# A nanobody against the HigA antidote protein

The target is a HigA family addiction module antidote protein from Pseudomonadota.

Target sequence: MGIRTEDLKTMDFSDIATGDRLSAVTPGDVLQDYLDGAGITAPRLAQAAGIPQARVSDILKGRRAMTADTALRLGRFFSTTPQFWMNLQSAYDLEIAENALGAELEGIRACGV

Starting nanobody, numbered sequentially along the chain: QVQLVESGGGLVQAGASLRLSCAASGSVSFSSDSNLGWYRQAPGKQRELVAAIESGGDLANYADSVKGRFTISRDRAKNMVYLQMNSLKPEDTAVYYCNFLYIDGYRARESWGQGTQVTVSS

The predicted pose of the binder on its target:
């Protein structure tokens, strides 16, 4: 069965995503969730993982890309693979680029054989 | 899209155990970079990560306040995620949400369940 009509009537087109984010997921957003769960601050993470404080801050704010060095350190600290962080960054970069390029990509024809 | 449904919440006494379950359904291309998690939100507080497990391995991360008491696990064949909660405290009272962070094509997506209430009385 689908969503009840009354549920749809109370929804606003700008805000209700009963499961999905309206903007791109950044590695910084995910990192913030991990920090909050651990009950530690960004400066404490920087100190514990040997990452410059400005770099941690910039990643959290979405101003700096996650690098392999940082991903390795976060993997050790938070018990993830480094690939987890790198793949989040890769997905973010592609989504941002695709949104910016839009219809320009549709004009590129695949190479025939 | 992934749809998530939680179950197993309830009212229990301090020191008791509960097991939360999350059923995932839908058509999704899974990769080793997916992440399954449990979040909770107590009244008047922000939603916080409780536990997460990476889809590609056995690595799990836990909030400091639940380490040693909670265990996240999953069953890939059944598309189920579990949270075993032992030695429950009143501070664990919250709505618990299942979360699936995954790559769909080349876009990161999150899916959230509707939540299940856990209430721990002293």
């Amino acid at each position: 069965m689908g969503i009840r009509t009354e549920d749809l009537k109370t929804m606003d087109f700008s805000d209700i995503a009963t499961g999905d984010r309206l903007s791109a997921v950044t590695p910084g957003d995910v990192l913030q969730d991990y920090l909050d769960g651990a009950g530690i601050t960004a400066p404490r993470l920087a100190q514990a993982a040997g990452i410059p404080q400005a770099r941690v801050s910039d990643i959290l704010k979405g101003r700096r890309a996650m690098t392999a060095d940082t991903a390795l350190r976060l993997g050790r600290f938070f018990s993830t693979t480094p690939q987890f962080w790198m793949n989040l960054q890769s997905a973010y970069d592609l989504e941002i680029a695709e949104n910016a390029l839009g219809a320009e990509l549709e004009g590129i024809r695949a190479c025939g054989v | 899209q992934v749809q998530l449904v939680e179950s197993g919440g309830g009212l229990v006494q301090a020191g008791a155990s509960l097991r939360l379950s999350c059923a995932a359904s839908g058509s999704v291309s899974f990769s080793s970079d997916s992440n399954l998690g449990w979040y909770r939100q107590a009244p008047g507080k922000q939603r916080e990560l409780v536990a997460a497990i990476e889809s590609g391995g056995d690595l799990a991360n836990y909030a400091d306040s639940v380490k040693g008491r909670f265990t996240i696990s999953r069953d890939r064949a059944k598309n189920m995620v579990y949270l075993q909660m032992n030695s429950l405290k009143p501070e664990d009272t919250a709505v618990y949400y299942c979360n699936f962070l995954y790559i769909d094509g080349y876009r990161a997506r999150e899916s959230w369940g509707q939540g299940t209430q856990v209430t721990v009385s002293s």

None of these binders has been made or assayed, so every structure and outcome is a prediction.

## CDR2 and the target's S79–T81 loop

Round 1 tries E54L+A60S+R107H+S111N, and predicted binding is greatly reduced. In the starting design, binder E54 hydrogen-bonds to target T81, which a leucine side chain cannot do, and binder R107 rests against target E95. The variant has no reliable placement, so we cannot single out a cause.

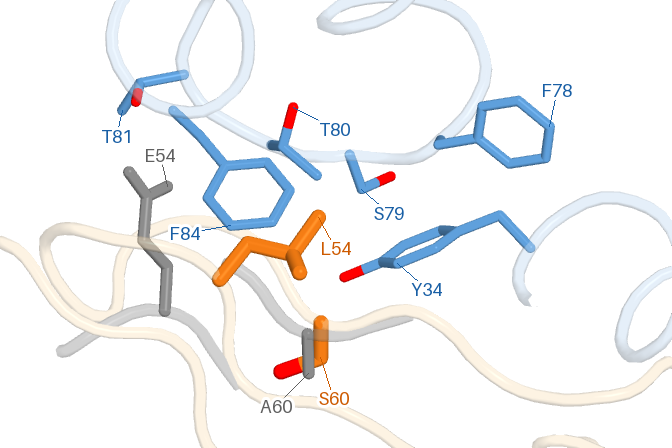
E54L and A60S, laid onto the earlier pose near target S79, T81 and F84, with old side chains gray, new ones orange and the target blue. Dashes in these pictures mark polar contacts in a single prediction; the discussion ignores those that don't recur across predictions.

Round 2, L59Y+A60Y+Y106I+R107A, comes out far behind in the prediction. Binder L59 normally lies along target S79, T80 and T81, and two adjacent tyrosines may crowd that loop. Isoleucine also cannot make the hydrogen bond from binder Y106 to target E98. With the pose uncertain, both explanations are guesses.

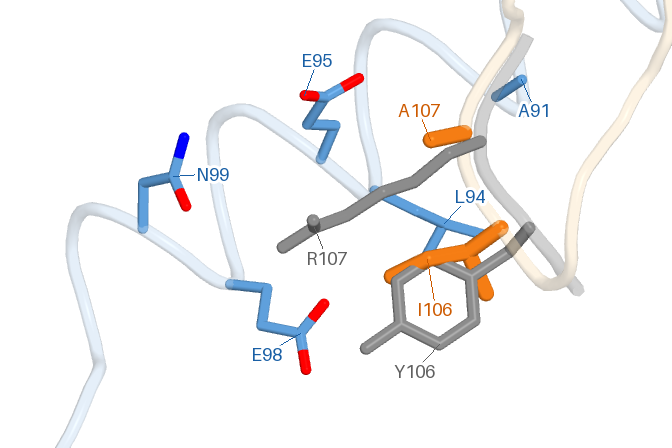
Y106I and R107A near target L94, E95 and E98.

In round 3, E54M+Y106M is predicted to be beneficial. Binder M54 gives up the hydrogen bonds to target T81 and settles against T80 and F84. Binder M106 keeps target L94 but lets go of E98, while binder I103 gains contact with target N87. Flexible, nonpolar methionines may suit these surfaces, though the two share the credit. This becomes the incumbent.

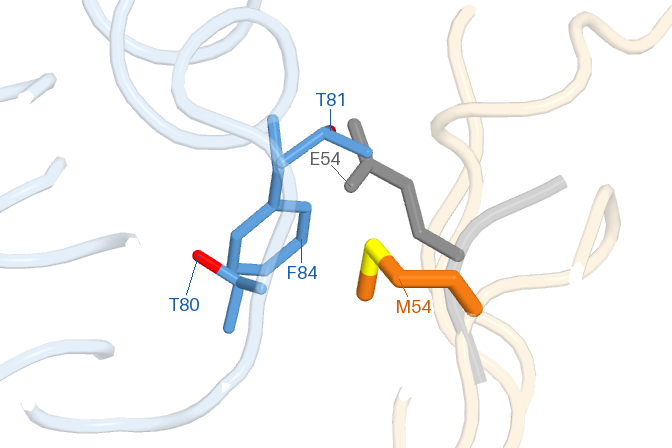
E54M beside target T80, T81 and F84.

Round 4 brings L59V+M106V, which is far inferior by the score. Binder V106 still meets target L94, but V59 reaches only S79 on the target, losing T80 and T81. The shorter side chain probably leaves that loop poorly covered.

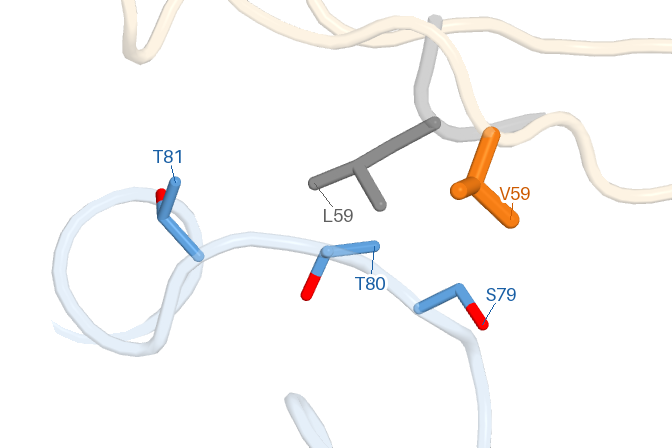
L59V beside target S79, T80 and T81.

For round 5, A52R+M54N+L59W+A60W is predicted to be severely damaging. Binder A52 and A60 only graze target Y34 and S79, respectively, and arginine and tryptophan add considerable bulk there. Crowding is plausible, but no dependable structure emerges to show it.

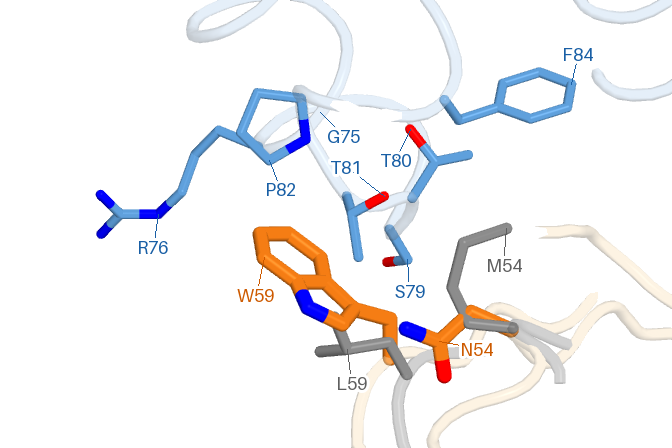
L59W and M54N near target S79, T80, T81 and F84.

With A52T+M54V+L59S+A108I in round 6, predicted binding falls sharply. The side chains at binder positions 54 and 59 both shrink beside the target loop, while A108, which sits against target V25, grows. The model cannot settle on a pose, leaving the new contacts unknown.

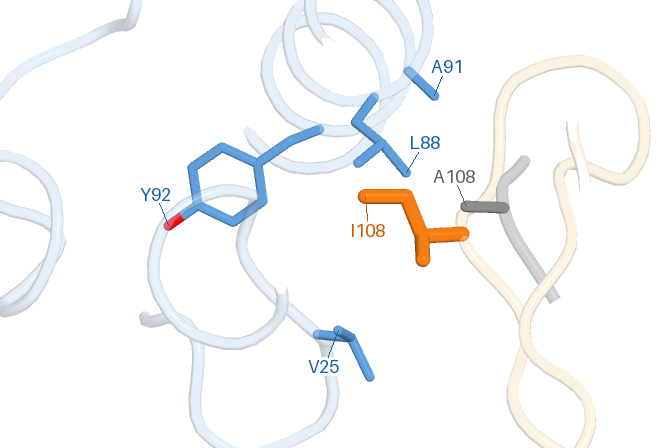
A108I near target V25, L88 and A91.

## CDR3 and the target's L94–E98 helix

Round 7, D33I+A52G+N61A+R107K, is predicted to be strongly deleterious. In the incumbent, binder D33 hydrogen-bonds to target T81, binder N61 to the backbone of target F78, and binder R107 forms a salt bridge with target E98. Lysine preserves the charge, but isoleucine and alanine cannot make those hydrogen bonds. That may matter, although the complex is too uncertain to read.

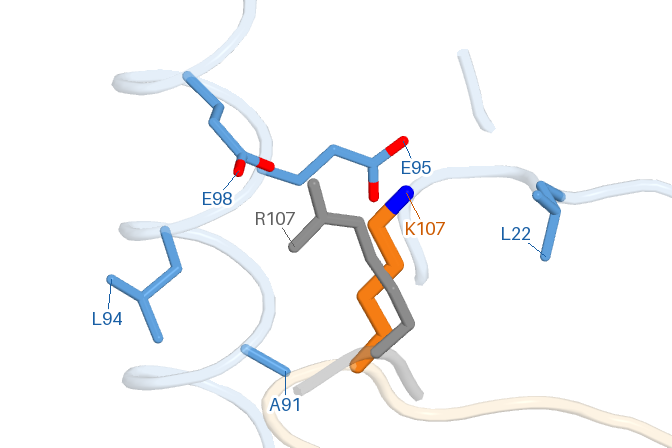
R107K, laid onto the earlier pose near target L94, E95 and E98.

Round 8 combines A60S+N61M+L101K+R107N and finishes far behind in the prediction. Binder L101 sits among target V30, F84 and L88, a hydrophobic patch where a lysine charge would probably be costly. The polar group at binder 61 and the charge at 107 also disappear. No trustworthy pose is available to separate these effects.

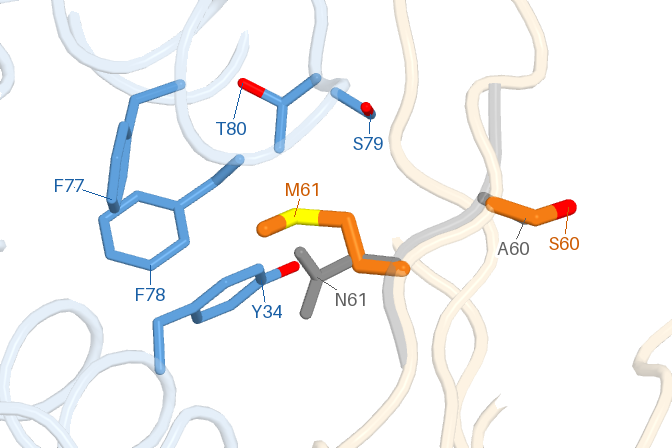
N61M and A60S, laid onto the earlier pose near target Y34, F78 and S79.

In round 9, A60T+R107I greatly reduces predicted binding. The nanobody adopts a different pose. Binder I107 meets target L22 and A91 in place of E95 and E98, and binder T60 brushes target G37 instead of S79. Perhaps the arginine helps hold CDR3 against the acidic helix.

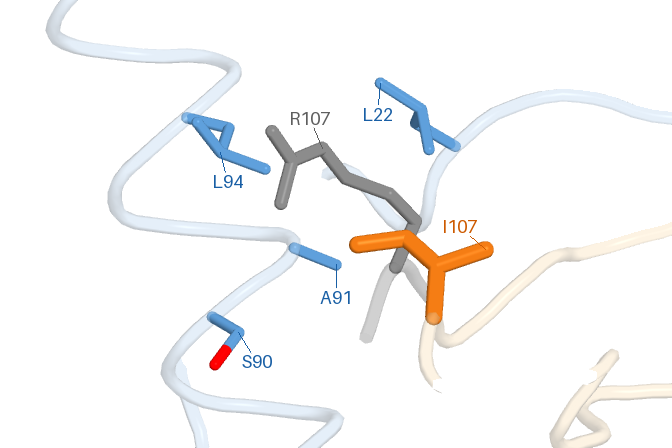
R107I near target L22, A91 and L94, with the old binder laid onto the new pose.

Round 10, V28T+M54N+M106Y+E110S, is predicted to be roughly neutral. Binder Y106 recovers its hydrogen bond to target E98, while N54 loses target T80 and F84 and only skims T81. Binder D33 switches from target T81 and Q83 to N87, and binder T28 and S110 make no lasting contact. Gains and losses may cancel, and the incumbent stays.

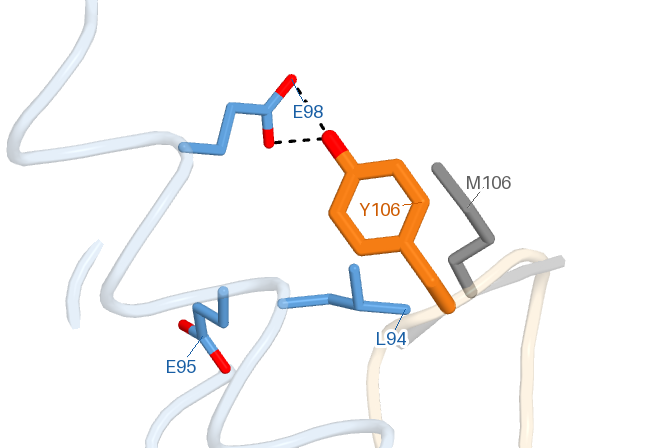
M106Y beside target L94, E95 and E98.

## CDR3 and the surface around target V30

Round 11 tries L101I+E110R, which is superior by the score. Binder I101 keeps target V30 and F84 but releases L88. At binder position 110, a glutamate that grazed target V25 becomes an arginine forming a salt bridge with the target's D33. That charge pairing could help, though we cannot separate it from the isoleucine. Both are carried forward.

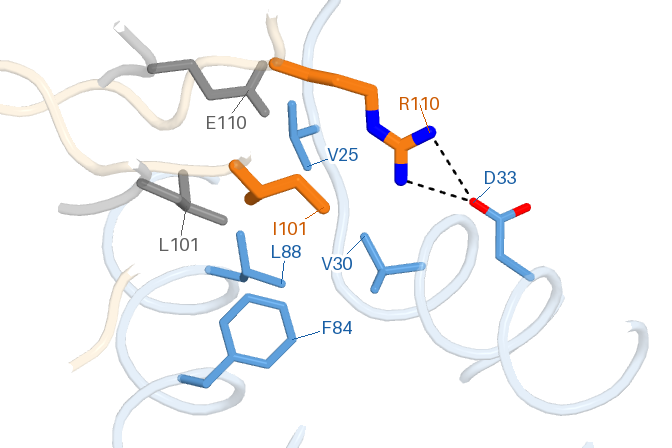
L101I and E110R near target V30, D33, F84 and L88.

Round 12 restores two original residues with M54E+I101L, and predicted binding is reduced. Binder E54 regains its hydrogen bonds to target T81, and L101 adds target V25 and L88. The pose shifts, however. Binder R107 gains polar bonds to target E95 and N99, but binder D33 loses target T81 and Q83, and binder I103 loses target N87. Those losses may outweigh the additions.

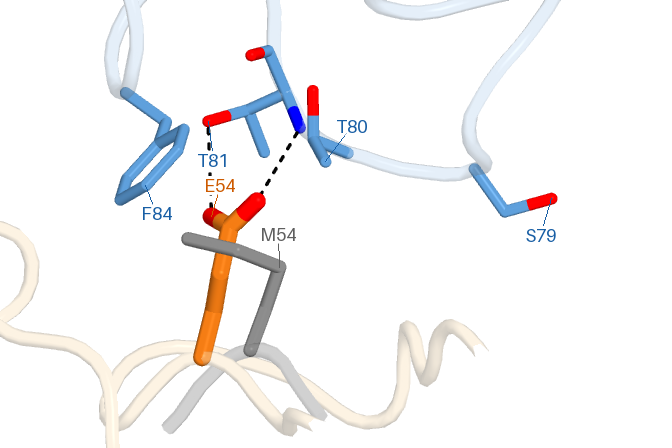
M54E beside target T80, T81 and F84.

Next, in round 13, D33A+I103A is predicted to be highly damaging. Neither alanine holds on to the target, so its T81, Q83 and N87 lose these partners. The binder shifts, and its M106 also leaves target L94. One or both of the trimmed side chains appear to steady the pose.

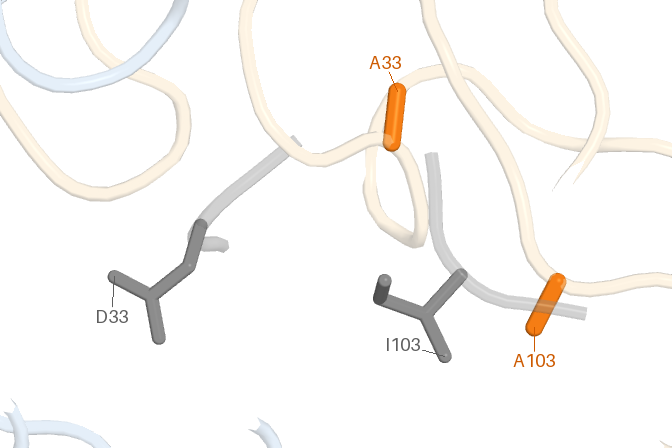
D33A and I103A, with the old binder laid onto the new pose and no target residue close enough to draw.

Round 14, D33V+M106D+R107Y+R110M, is much inferior by the score. It removes the charges behind the salt bridges to the target's E98 and D33, and puts an aspartate where binder M106 met target L94, near two target glutamates. The chemistry looks unsuitable, but the binder's placement is unresolved.

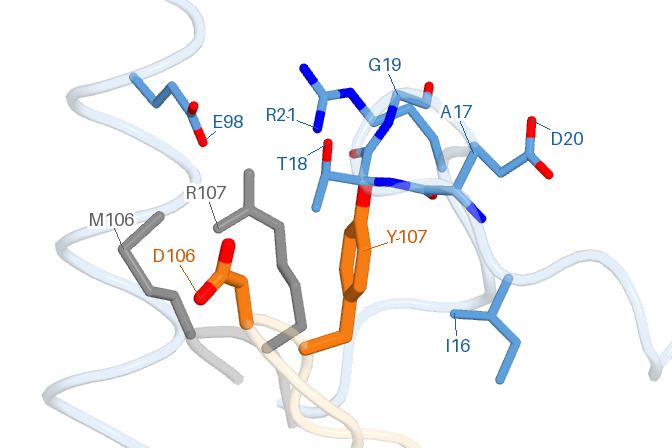
R107Y and M106D, laid onto the earlier pose near target D20, R21 and E98.

In round 15, L59I+I101M+A108I+R110L comes out far behind in the prediction. Three hydrophobic side chains change shape, against the target's S79–T81 loop, V30 and V25, and the arginine paired with target D33 is lost. No credible pose results, so a poor fit is only a suspicion.

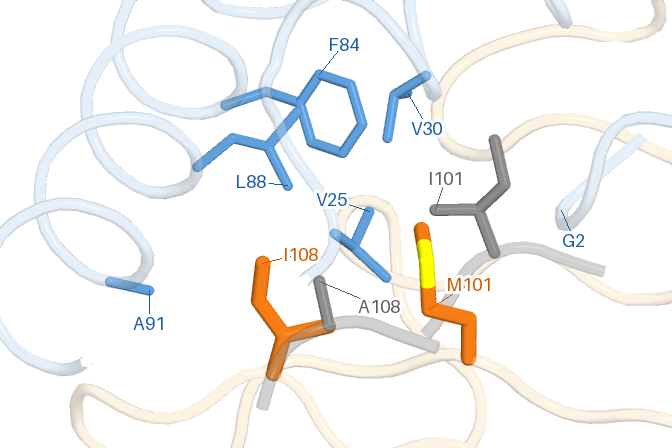
A108I and I101M near target V25, V30, F84 and L88.

## CDR1 and the target's Y34 and F84

Round 16, S31D+S34N+N35Q+R110E, is predicted to be advantageous. Binder Q35 keeps the hydrogen bond to target Y34 and the contact with F84, and now also leans against Y34, plausibly through its extra methylene. Binder N34 brushes target F84, and D31 has no steady partner. The pose shifts, drawing binder D33 against target T81. The salt bridge from binder 110 is gone, so it appears dispensable here. All four substitutions enter the incumbent, with none isolated as the cause.

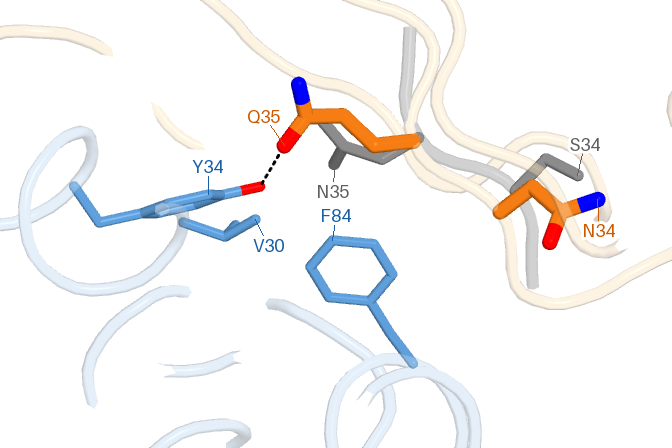
N35Q and S34N near target V30, Y34 and F84.

With D33N+I101Q+R109K+S111L in round 17, predicted binding drops steeply. Binder 33 loses its charge beside target T81 and Q83. Binder I101, now only lightly touching target V25, V30, F84 and L88, turns polar, while binder 109 and 111 had little or no contact. The first two are the likelier suspects, but the model finds no convincing arrangement.

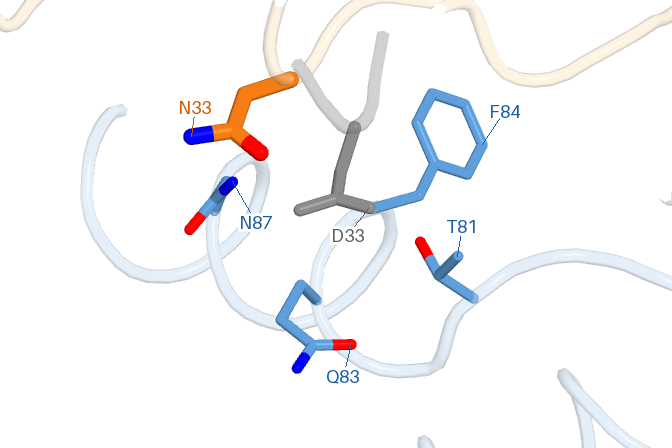
D33N, laid onto the earlier pose near target T81, Q83, F84 and N87.

Round 18, N34Q+N61S+A108M+S111R, is predicted to be strongly deleterious. Binder S61 keeps the hydrogen bond to the backbone of target F78 but no longer nestles against that residue. Binder M108 leaves target V25 for N87 and L88, and binder R107 loses target E95. Binder Q34 and R111 find no stable partner, while binder D64 gains target A38. The larger residue at 108 may disturb CDR3, although these changes do not clearly explain so large a drop.

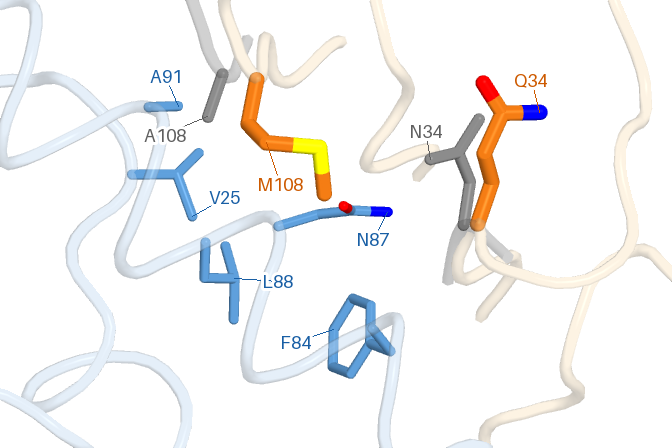
A108M and N34Q near target V25, F84, N87 and L88.

## The interface as a whole

The best design comes from round 16 and carries S31D+S34N+N35Q+E54M+L101I+Y106M relative to the start. It is far superior to the start by the score, and its interface is predicted with confidence.

Final sequence: QVQLVESGGGLVQAGASLRLSCAASGSVSFDSDNQLGWYRQAPGKQRELVAAIMSGGDLANYADSVKGRFTISRDRAKNMVYLQMNSLKPEDTAVYYCNFIYIDGMRARESWGQGTQVTVSS

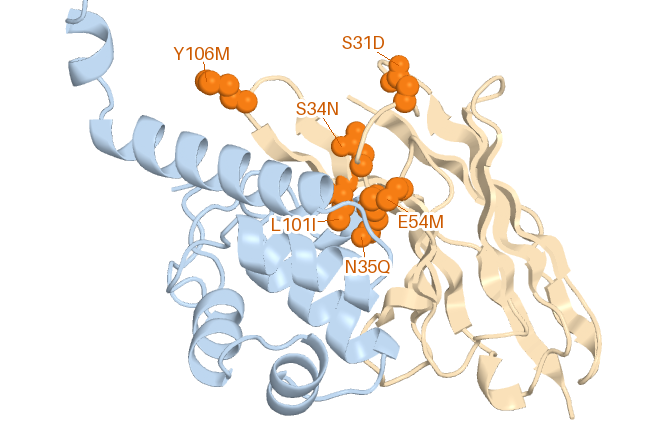
The final complex, with the target pale blue, the binder pale orange and side chains that differ from the start as orange spheres.

So what does this target want? Every round changes several residues, so these preferences are inferences.

Around the target's S79–T81 loop and F84, the predictions favor leucine at binder 59 and methionine at 54, with aspartate at 33 bonding to target T81. Around target Y34, they favor amides that both hydrogen-bond and make close contact: binder Q35, and N61, which reaches the backbone of target F78. The binder's framework residues Y39, L49, A63 and D64 hold target D33, Y34 and G37, and are never varied.

In CDR3, the predictions favor arginine at 107 for target E95 and E98, and methionine or tyrosine at 106 for target L94. They also favor isoleucine at 103 against target N87, a small alanine at 108 against target V25, and a branched hydrophobic residue at 101. Binder position 110 accepts either charge.

The predictions argue against enlarging binder A52, A60 or A108, against a polar residue at 101, and against replacing binder D33, L59, N61 or R107. Every variant that does so falls far behind, even when the replacement is chemically similar.